How does a small protein grip a surface where large, greasy tryptophan rings lie among acidic side chains? The rings offer broad faces to cover, while the charged groups need polar partners or water. That is the problem at this site on pullulanase from Neptunicella marina, and the binder facing it is a nanobody. All structures and binding effects here are calculated, and none has been measured.

The target, possibly one domain of the enzyme: MLSTALLNGCAATSALTDFYQPKSHDDLYLRGGFTWWEADEAFKVEESADNVYSVKTELIADGQPYEFRFVDKDWTEGSNCGYLDKSNQIIEVNVPANTNCNSTNENFRFTPPSSGLYEFSIDFTDEDNPLTLVKKVN

The starting nanobody: EVQLVESGGGLVQAGESLRLSCAASGSISNAILLGWYRQPPGKQREGVAAITSGGRKIYAESVKGRFAISKANAKNTVYLQMNSLRPEDTAVYYCKVLRLSDDYWGQGTQVTVSS

This is the structural model for those sequences.
């Protein structure tokens, strides 16, 4: 019933909406060891600010890094985001990292300084120069 | 292309142990994930245990403390030691190797735990 209302009433609105919508990156997942490298629906990004996409997860600080990237279900070129340069591989809390969304093997590494809830975000406000950021949620 | 062959499954009584092996036809040293999954009767396939590229081991909550994953890179083999088996552990067990964007699966080995 709810889906019928969405389908039937909006032909002209849908065309206008498509014309004015920014590029969407909400098909990305945070994927890494803590997701078994799967596209887990609990780790699908959500827009947390204008053209910034985020997901939160608990991490355990045991001195070992978590490897991760932002990538869609199919590892699609353009939606497969890792570090841009080796100097960007090690993520530090609150320090943005240059990101390459045509990545194949450039996984980020993050060693949490303390156990707790962390927010992982990818910022597309500059579509050509995305930034990855990890911060602890307080 | 990596081919995976599981072995070591079978019928055991509750409380007993089994060790599964997964022999890979090529190197596993560059895998980002080496894992065991299982599909219980009438249920979806679920993760059991995995080794990630940093050596971190992860386990499903239902098997923590009972199952242990390990690997031997020189033998291109991943192991699953399953102790204190329960009837709920009955499933087809699958080995998985993830290399970059490519995943490889074995054909599975049946584990049946009788009460």
């Amino acid at each position: 019933m709810l889906s019928t209302a969405l389908l039937n009433g909006c032909a002209a609105t849908s065309a206008l909406t498509d014309f004015y919508q920014p590029k969407s990156h909400d098909d990305l997942y945070l994927r890494g060891g803590f997701t078994w490298w799967e596209a887990d629906e609990a780790f699908k990004v959500e827009e947390s600010a204008d053209n910034v996409y985020s997901v939160k997860t608990e991490l355990i600080a045991d001195g070992q890094p978590y490897e991760f990237r932002f990538v869609d279900k199919d590892w699609t070129e353009g939606s497969n985001c890792g570090y841009l340069d080796k100097s960007n591989q090690i993520i530090e809390v609150n320090v943005p990292a240059n990101t390459n969304c045509n990545s194949t093997n450039e996984n980020f590494r993050f060693t949490p300084p303390s156990s707790g809830l962390y927010e992982f975000s990818i910022d597309f406000t500059d579509e050509d120069n995305p930034l990855t950021l990890v911060k602890k949620v307080n | 292309e990596v081919q995976l062959v599981e072995s070591g499954g079978g019928l055991v009584q509750a409380g007993e142990s089994l060790r599964l092996s997964c022999a890979a036809s090529g190197s596993i040293s560059n895998a980002i994930l080496l894992g065991w999954y299982r599909q219980p009767p009438g249920k979806q396939r679920e993760g059991v245990a995995a080794i990630t590229s940093g050596g971190r081991k992860i386990y499903a909550e239902s098997v923590k403390g009972r199952f242990a994953i390990s690997k031997a890179n020189a033998k291109n083999t991943v192991y699953l030691q399953m102790n204190s088996l329960r009837p709920e552990d009955t499933a087809v067990y699958y080995c998985k190797v993830l290399r970059l964007s490519d995943d490889y699966w074995g054909q599975g080995t049946q584990v049946t735990v009788s009460s």

Numbering runs sequentially along each chain rather than following an antibody scheme. Every substitution is in the binder, and each candidate is built on the best design so far and compared with it.

Is the effect of Ile32→Leu with Ser53→Pro on affinity positive, negative or null?

Prediction: Strongly negative. In the starting design, Ile32 in CDR1 rests against target Trp37, and Ser53 in CDR2 hydrogen-bonds to target Glu67. Proline cannot donate that bond, but the candidate has no reliable pose to inspect, and this pair alone cannot show which substitution is responsible.

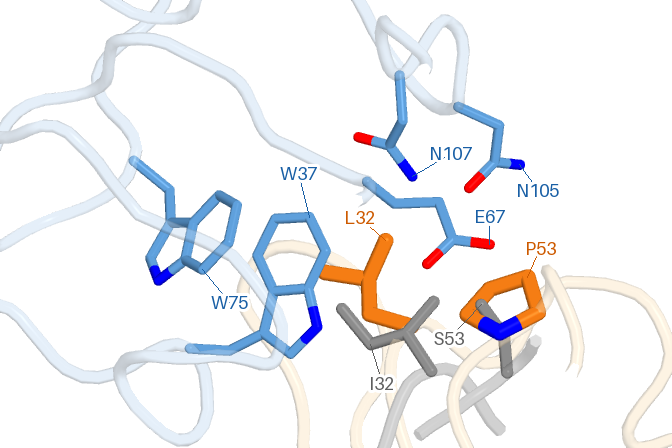
Ile32→Leu and Ser53→Pro near target Trp37, Glu67 and Trp75, with old side chains gray, new ones orange and target residues blue. Dashes in these pictures mark polar contacts in a single prediction; the text goes by what most predictions agree on, which may be fewer bonds.

Before ordering Ile32→Leu alone, should we expect it to hurt binding?

Prediction: No, it helps. Leucine keeps the contact with target Trp37, adds a backbone hydrogen bond to it and reaches target Trp75. Moving the side chain's branch one carbon outward may let it fit both rings. Leu32 is carried forward, which points to Pro53 as the earlier problem.

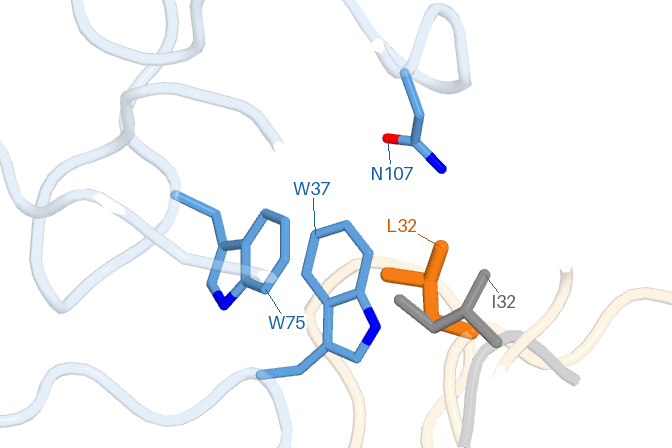
Ile32→Leu beside target Trp37, Trp75 and Asn107.

What does Arg56→Val do to binding?

Prediction: It weakens binding sharply. Arg56 in CDR2 forms a salt bridge with target Asp62, hydrogen-bonds to the backbone of target Gln64 and Pro65, and lies against target Gln64 and Tyr66. Valine has neither the charge nor the reach for this, which may be why no convincing pose emerges.

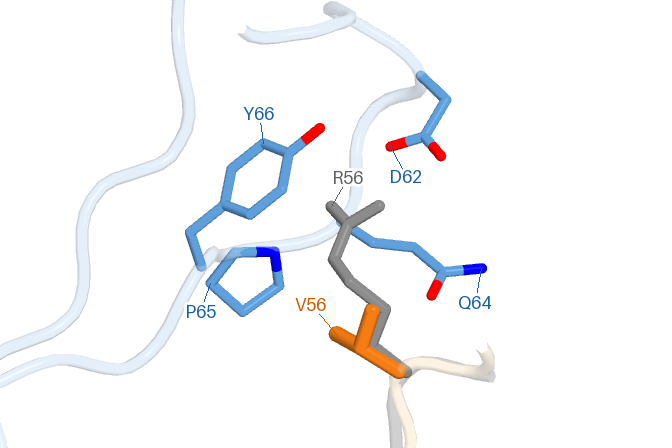
Arg56→Val laid onto the earlier design's pose, near target Asp62, Gln64, Pro65 and Tyr66.

On a budget that covers only improved binders, does Thr52→Ser with Leu100→Pro qualify?

Prediction: It qualifies, with a large gain. In CDR2, Thr52 sat against target Gly33, whereas the smaller serine hydrogen-bonds to target Trp37. In CDR3, Leu100 only grazed target Trp75, Thr104 and Asn105, while proline settles against Trp75. Proline rings often stack well on aromatics, though either substitution could drive the gain. Both are kept.

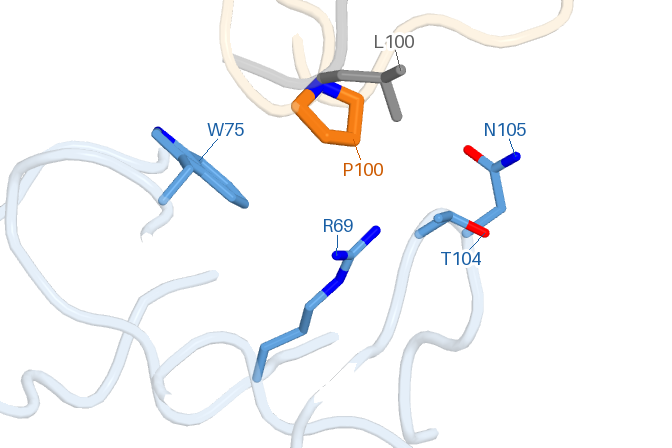
Leu100→Pro beside target Arg69, Trp75, Thr104 and Asn105.

Do Arg56→Val and Lys57→Thr together raise affinity, lower it or leave it alone?

Prediction: They lower it greatly. Val56 touches target Glu67 in place of arginine's network, and position 57 in CDR2 has no steady contact with either side chain. Binder Ser52 gains a hydrogen bond to target Glu67, but Leu32 loses target Trp37 and Leu33 loses target Trp36. Removing the arginine seems to disturb CDR1 too.

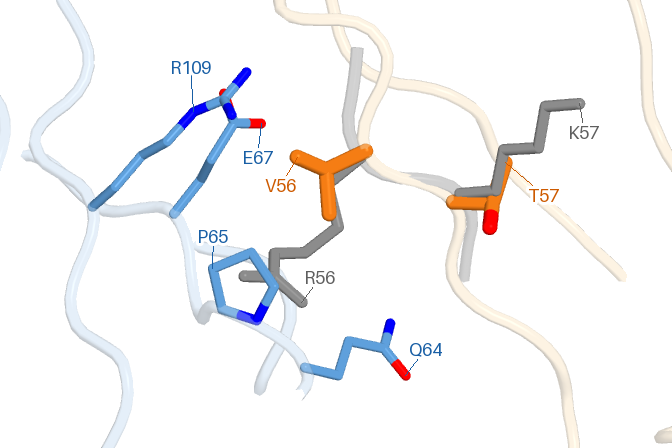
Arg56→Val and Lys57→Thr near target Gln64, Pro65 and Glu67, with the old binder laid onto the new pose.

Would ordering Arg56→Val with Asp103→Glu cost us any binding?

Prediction: Yes, binding suffers badly. Position 103 in CDR3 makes no lasting contact before or after. Val56 again lies against target Glu67, and the same CDR1 contacts vanish. New hydrogen bonds from binder Ser52 to target Glu67 and from binder Gly54 to target Arg109 do not compensate, nor does Leu98 reaching target Trp75. Valine is the common thread.

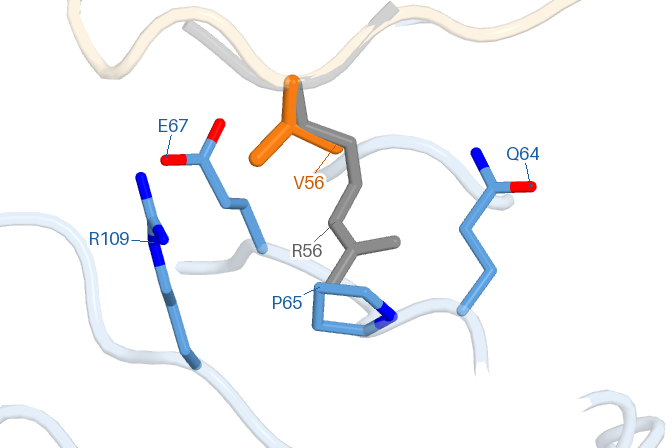
Arg56→Val near target Gln64, Pro65, Glu67 and Arg109, with the old binder laid onto the new pose.

What happens to binding with Leu32→Met and Leu33→Glu?

Prediction: It falls steeply, with no dependable pose. Between them, these CDR1 leucines cover target Trp36, Trp37 and Trp75. Methionine is still greasy, so the likelier culprit is glutamate, which would put a charge against two rings. The pair does not separate their effects.

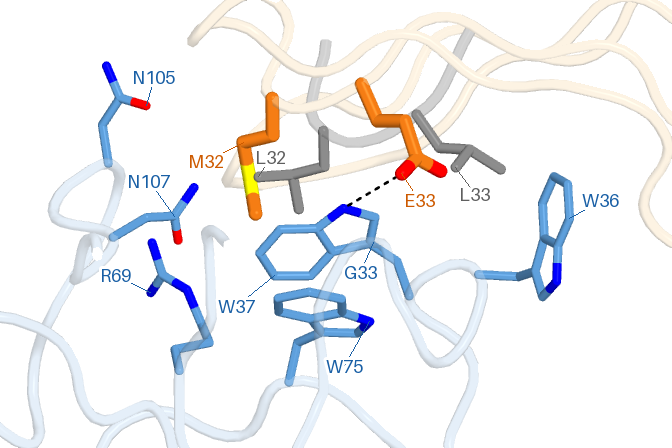
Leu32→Met and Leu33→Glu near target Trp36, Trp37 and Trp75.

If only gains are worth paying for, does Tyr59→Gln with Ser101→Pro make the cut?

Prediction: It does; binding goes up. Position 59 in CDR2 only brushes target Trp36 either way, and proline lies against target Trp75 as serine did. The contacts do not explain the gain, although a second proline might stiffen CDR3. Both substitutions join the best design so far.

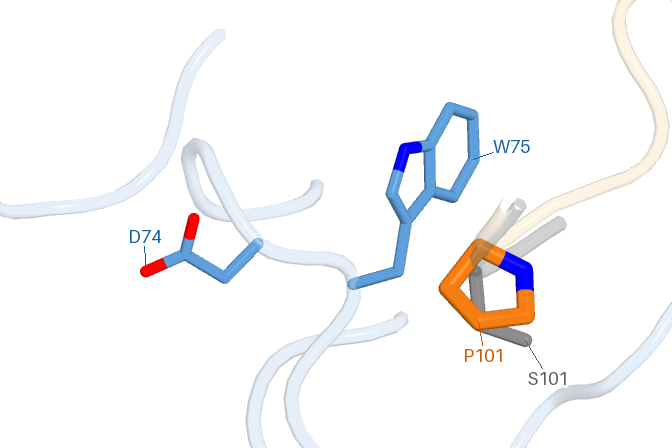
Ser101→Pro beside target Asp74 and Trp75.

Is the effect of Ser52→Arg with Arg56→His positive, negative or null?

Prediction: Heavily negative, and the pose is uncertain. The pair replaces both the serine that bonds to target Trp37 and the arginine that pairs with target Asp62. A long, charged side chain may not fit at 52, and histidine is shorter than arginine and mostly neutral.

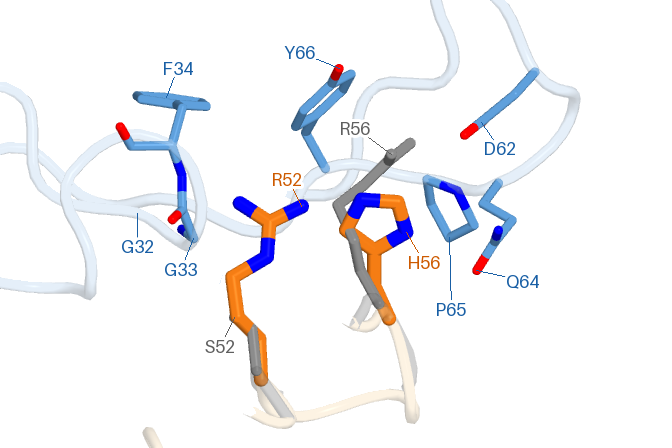
Ser52→Arg and Arg56→His laid onto the earlier design's pose, near target Gly33, Asp62, Gln64 and Tyr66.

Before Arg56→His goes on the order sheet by itself, does it hurt binding?

Prediction: Yes, binding suffers. Histidine touches and hydrogen-bonds to target Gln64, but the salt bridge and the contact with target Tyr66 disappear. Binder Leu32 also loses its backbone bond to target Trp37, and Leu33 leaves target Trp36. The milder drop suggests that Arg52 added harm in the previous candidate.

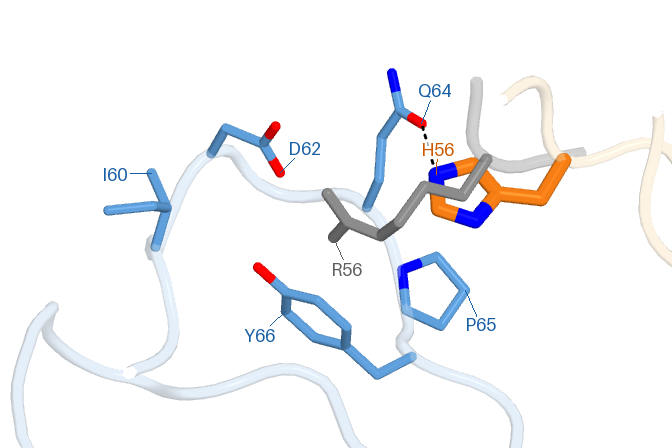
Arg56→His beside target Asp62, Gln64, Pro65 and Tyr66.

What do Ala50→Leu and Ile58→Asp do to binding?

Prediction: They weaken it. Both CDR2 positions touch target Trp36. Leu50 still does, but Asp58 hardly meets it, plausibly because a carboxylate prefers water to a ring face. Binder Gly54 gains a backbone bond to target Glu67, while Leu32 loses its bond to target Trp37 and Arg56 its bond to target Pro65. Crowding by Leu50 could also contribute.

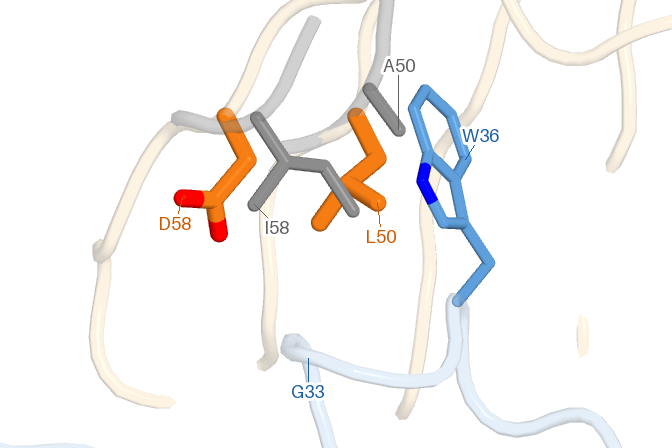
Ala50→Leu and Ile58→Asp beside target Gly33 and Trp36.

With money only for improvements, does Leu32→Val with Leu98→Ile qualify?

Prediction: It doesn't; binding is about flat. Val32 keeps its packing and backbone bond with target Trp37 but no longer reaches target Trp75. In CDR3, Ile98 covers target Trp37 as leucine did. Target Glu38 gains a hydrogen bond from binder Tyr37, but also a like-charged neighbour in binder Asp103. These shifts may cancel, and neither substitution is kept.

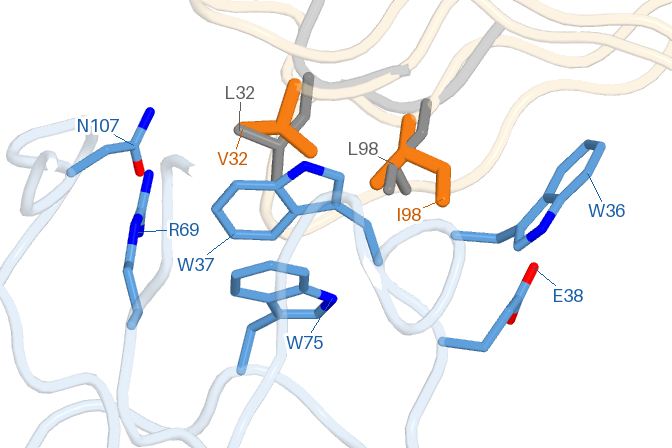
Leu32→Val and Leu98→Ile near target Trp36, Trp37, Glu38 and Trp75.

Do Leu32→Tyr and Ile58→Asn move affinity up, down or nowhere?

Prediction: Down. Tyrosine keeps leucine's contacts, reaches target Asn107, and hydrogen-bonds to target Arg69 and the backbone of target Thr104. Asn58 stays against target Trp36 and bonds to the backbone of target Gly33. However, binder Ser52 loses its bond to target Trp37. The added contacts bring no net benefit, perhaps because burying polar groups costs them their water.

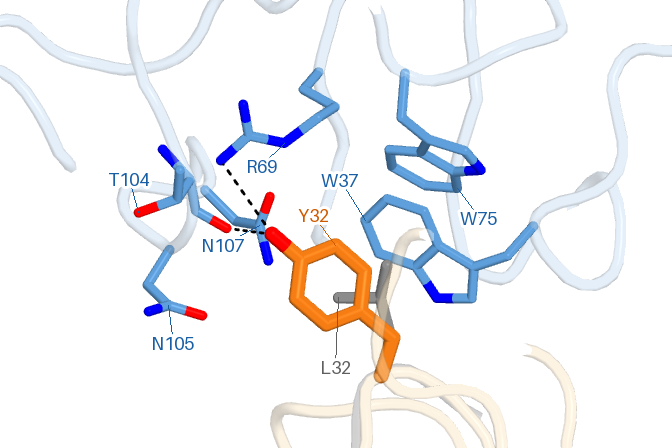
Leu32→Tyr among target Trp37, Arg69, Trp75, Thr104 and Asn107.

Would an order for Leu32→Thr with Gly54→Asp sacrifice binding?

Prediction: No, it is essentially neutral. Thr32 still touches target Trp37 but gives up the backbone bond and target Trp75, and binder Leu33 loses target Trp36. In CDR2, Gly54 scarcely met target Glu67, whereas aspartate lies against it and bonds to its backbone, possibly offsetting those losses. The best design so far stands.

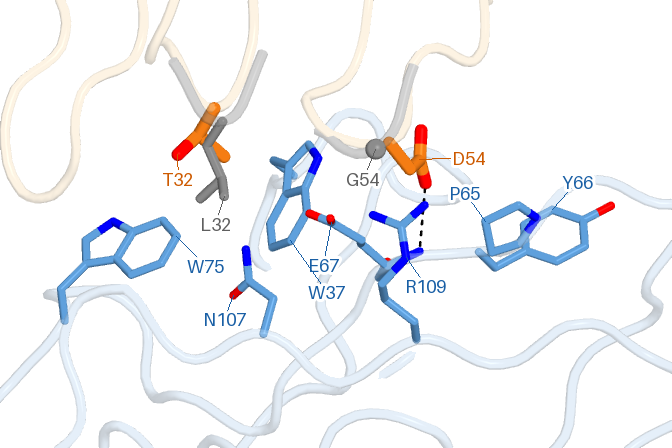
Leu32→Thr and Gly54→Asp near target Trp37, Glu67 and Trp75.

How does binding respond to Ser53→Pro with Pro101→Thr?

Prediction: It weakens severely. Pro53 touches target Glu67 without serine's hydrogen bond, and Thr101 loses steady contact with target Trp75. Binder Gly54 gains a backbone bond to target Glu67, but Leu32 and Ser52 both lose their bonds to target Trp37. Pro53 is again a suspect, though Thr101 may share the blame.

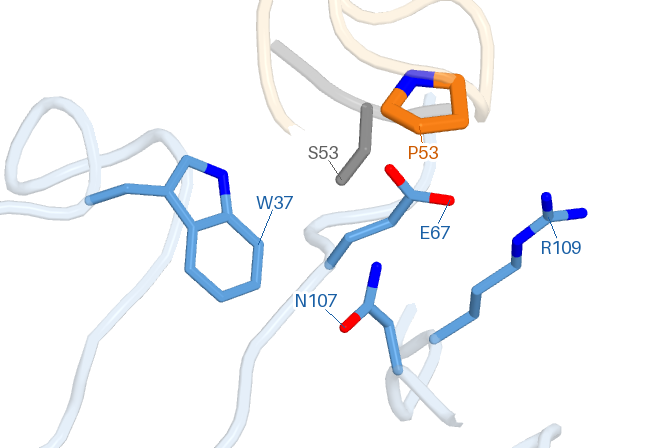
Ser53→Pro near target Trp37, Glu67, Asn107 and Arg109.

The best design overall carries Ile32→Leu, Thr52→Ser, Tyr59→Gln, Leu100→Pro and Ser101→Pro. It is predicted to bind far better than the starting nanobody, with a confidently modelled interface.

Its sequence: EVQLVESGGGLVQAGESLRLSCAASGSISNALLLGWYRQPPGKQREGVAAISSGGRKIQAESVKGRFAISKANAKNTVYLQMNSLRPEDTAVYYCKVLRPPDDYWGQGTQVTVSS

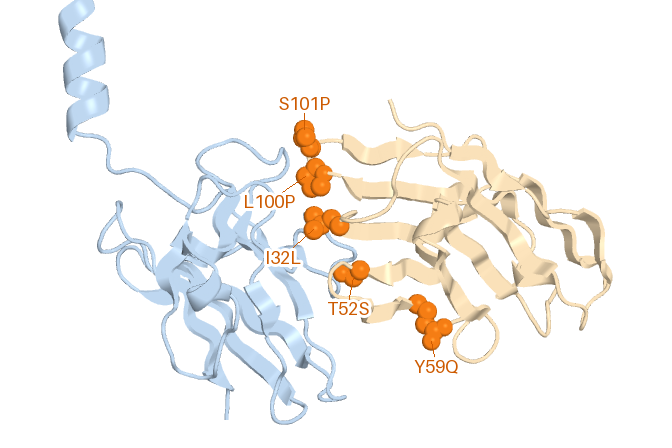
The final complex, with the target pale blue, the binder pale orange and side chains that differ from the start as orange spheres.

The predictions favor a binder that covers the target's three tryptophans with mostly nonpolar side chains. Binder Leu33, Tyr37, Ala50 and Ile58 meet target Trp36; Leu32, Leu33 and Leu98 meet target Trp37; and Leu32, Pro100 and Pro101 meet target Trp75. Position 32 has some latitude, since valine and threonine hold level in their respective pairs.

Around that core, the predictions favor small hydroxyl side chains at binder positions 52 and 53, bonding to target Trp37 and Glu67. The clearest preference is for arginine at 56, where it joins target Asp62, Tyr66 and the backbone between them. Valine or histidine there is best avoided. So, on the evidence of paired substitutions, are proline at 53, arginine at 52, glutamate at 33 and aspartate or asparagine at 58.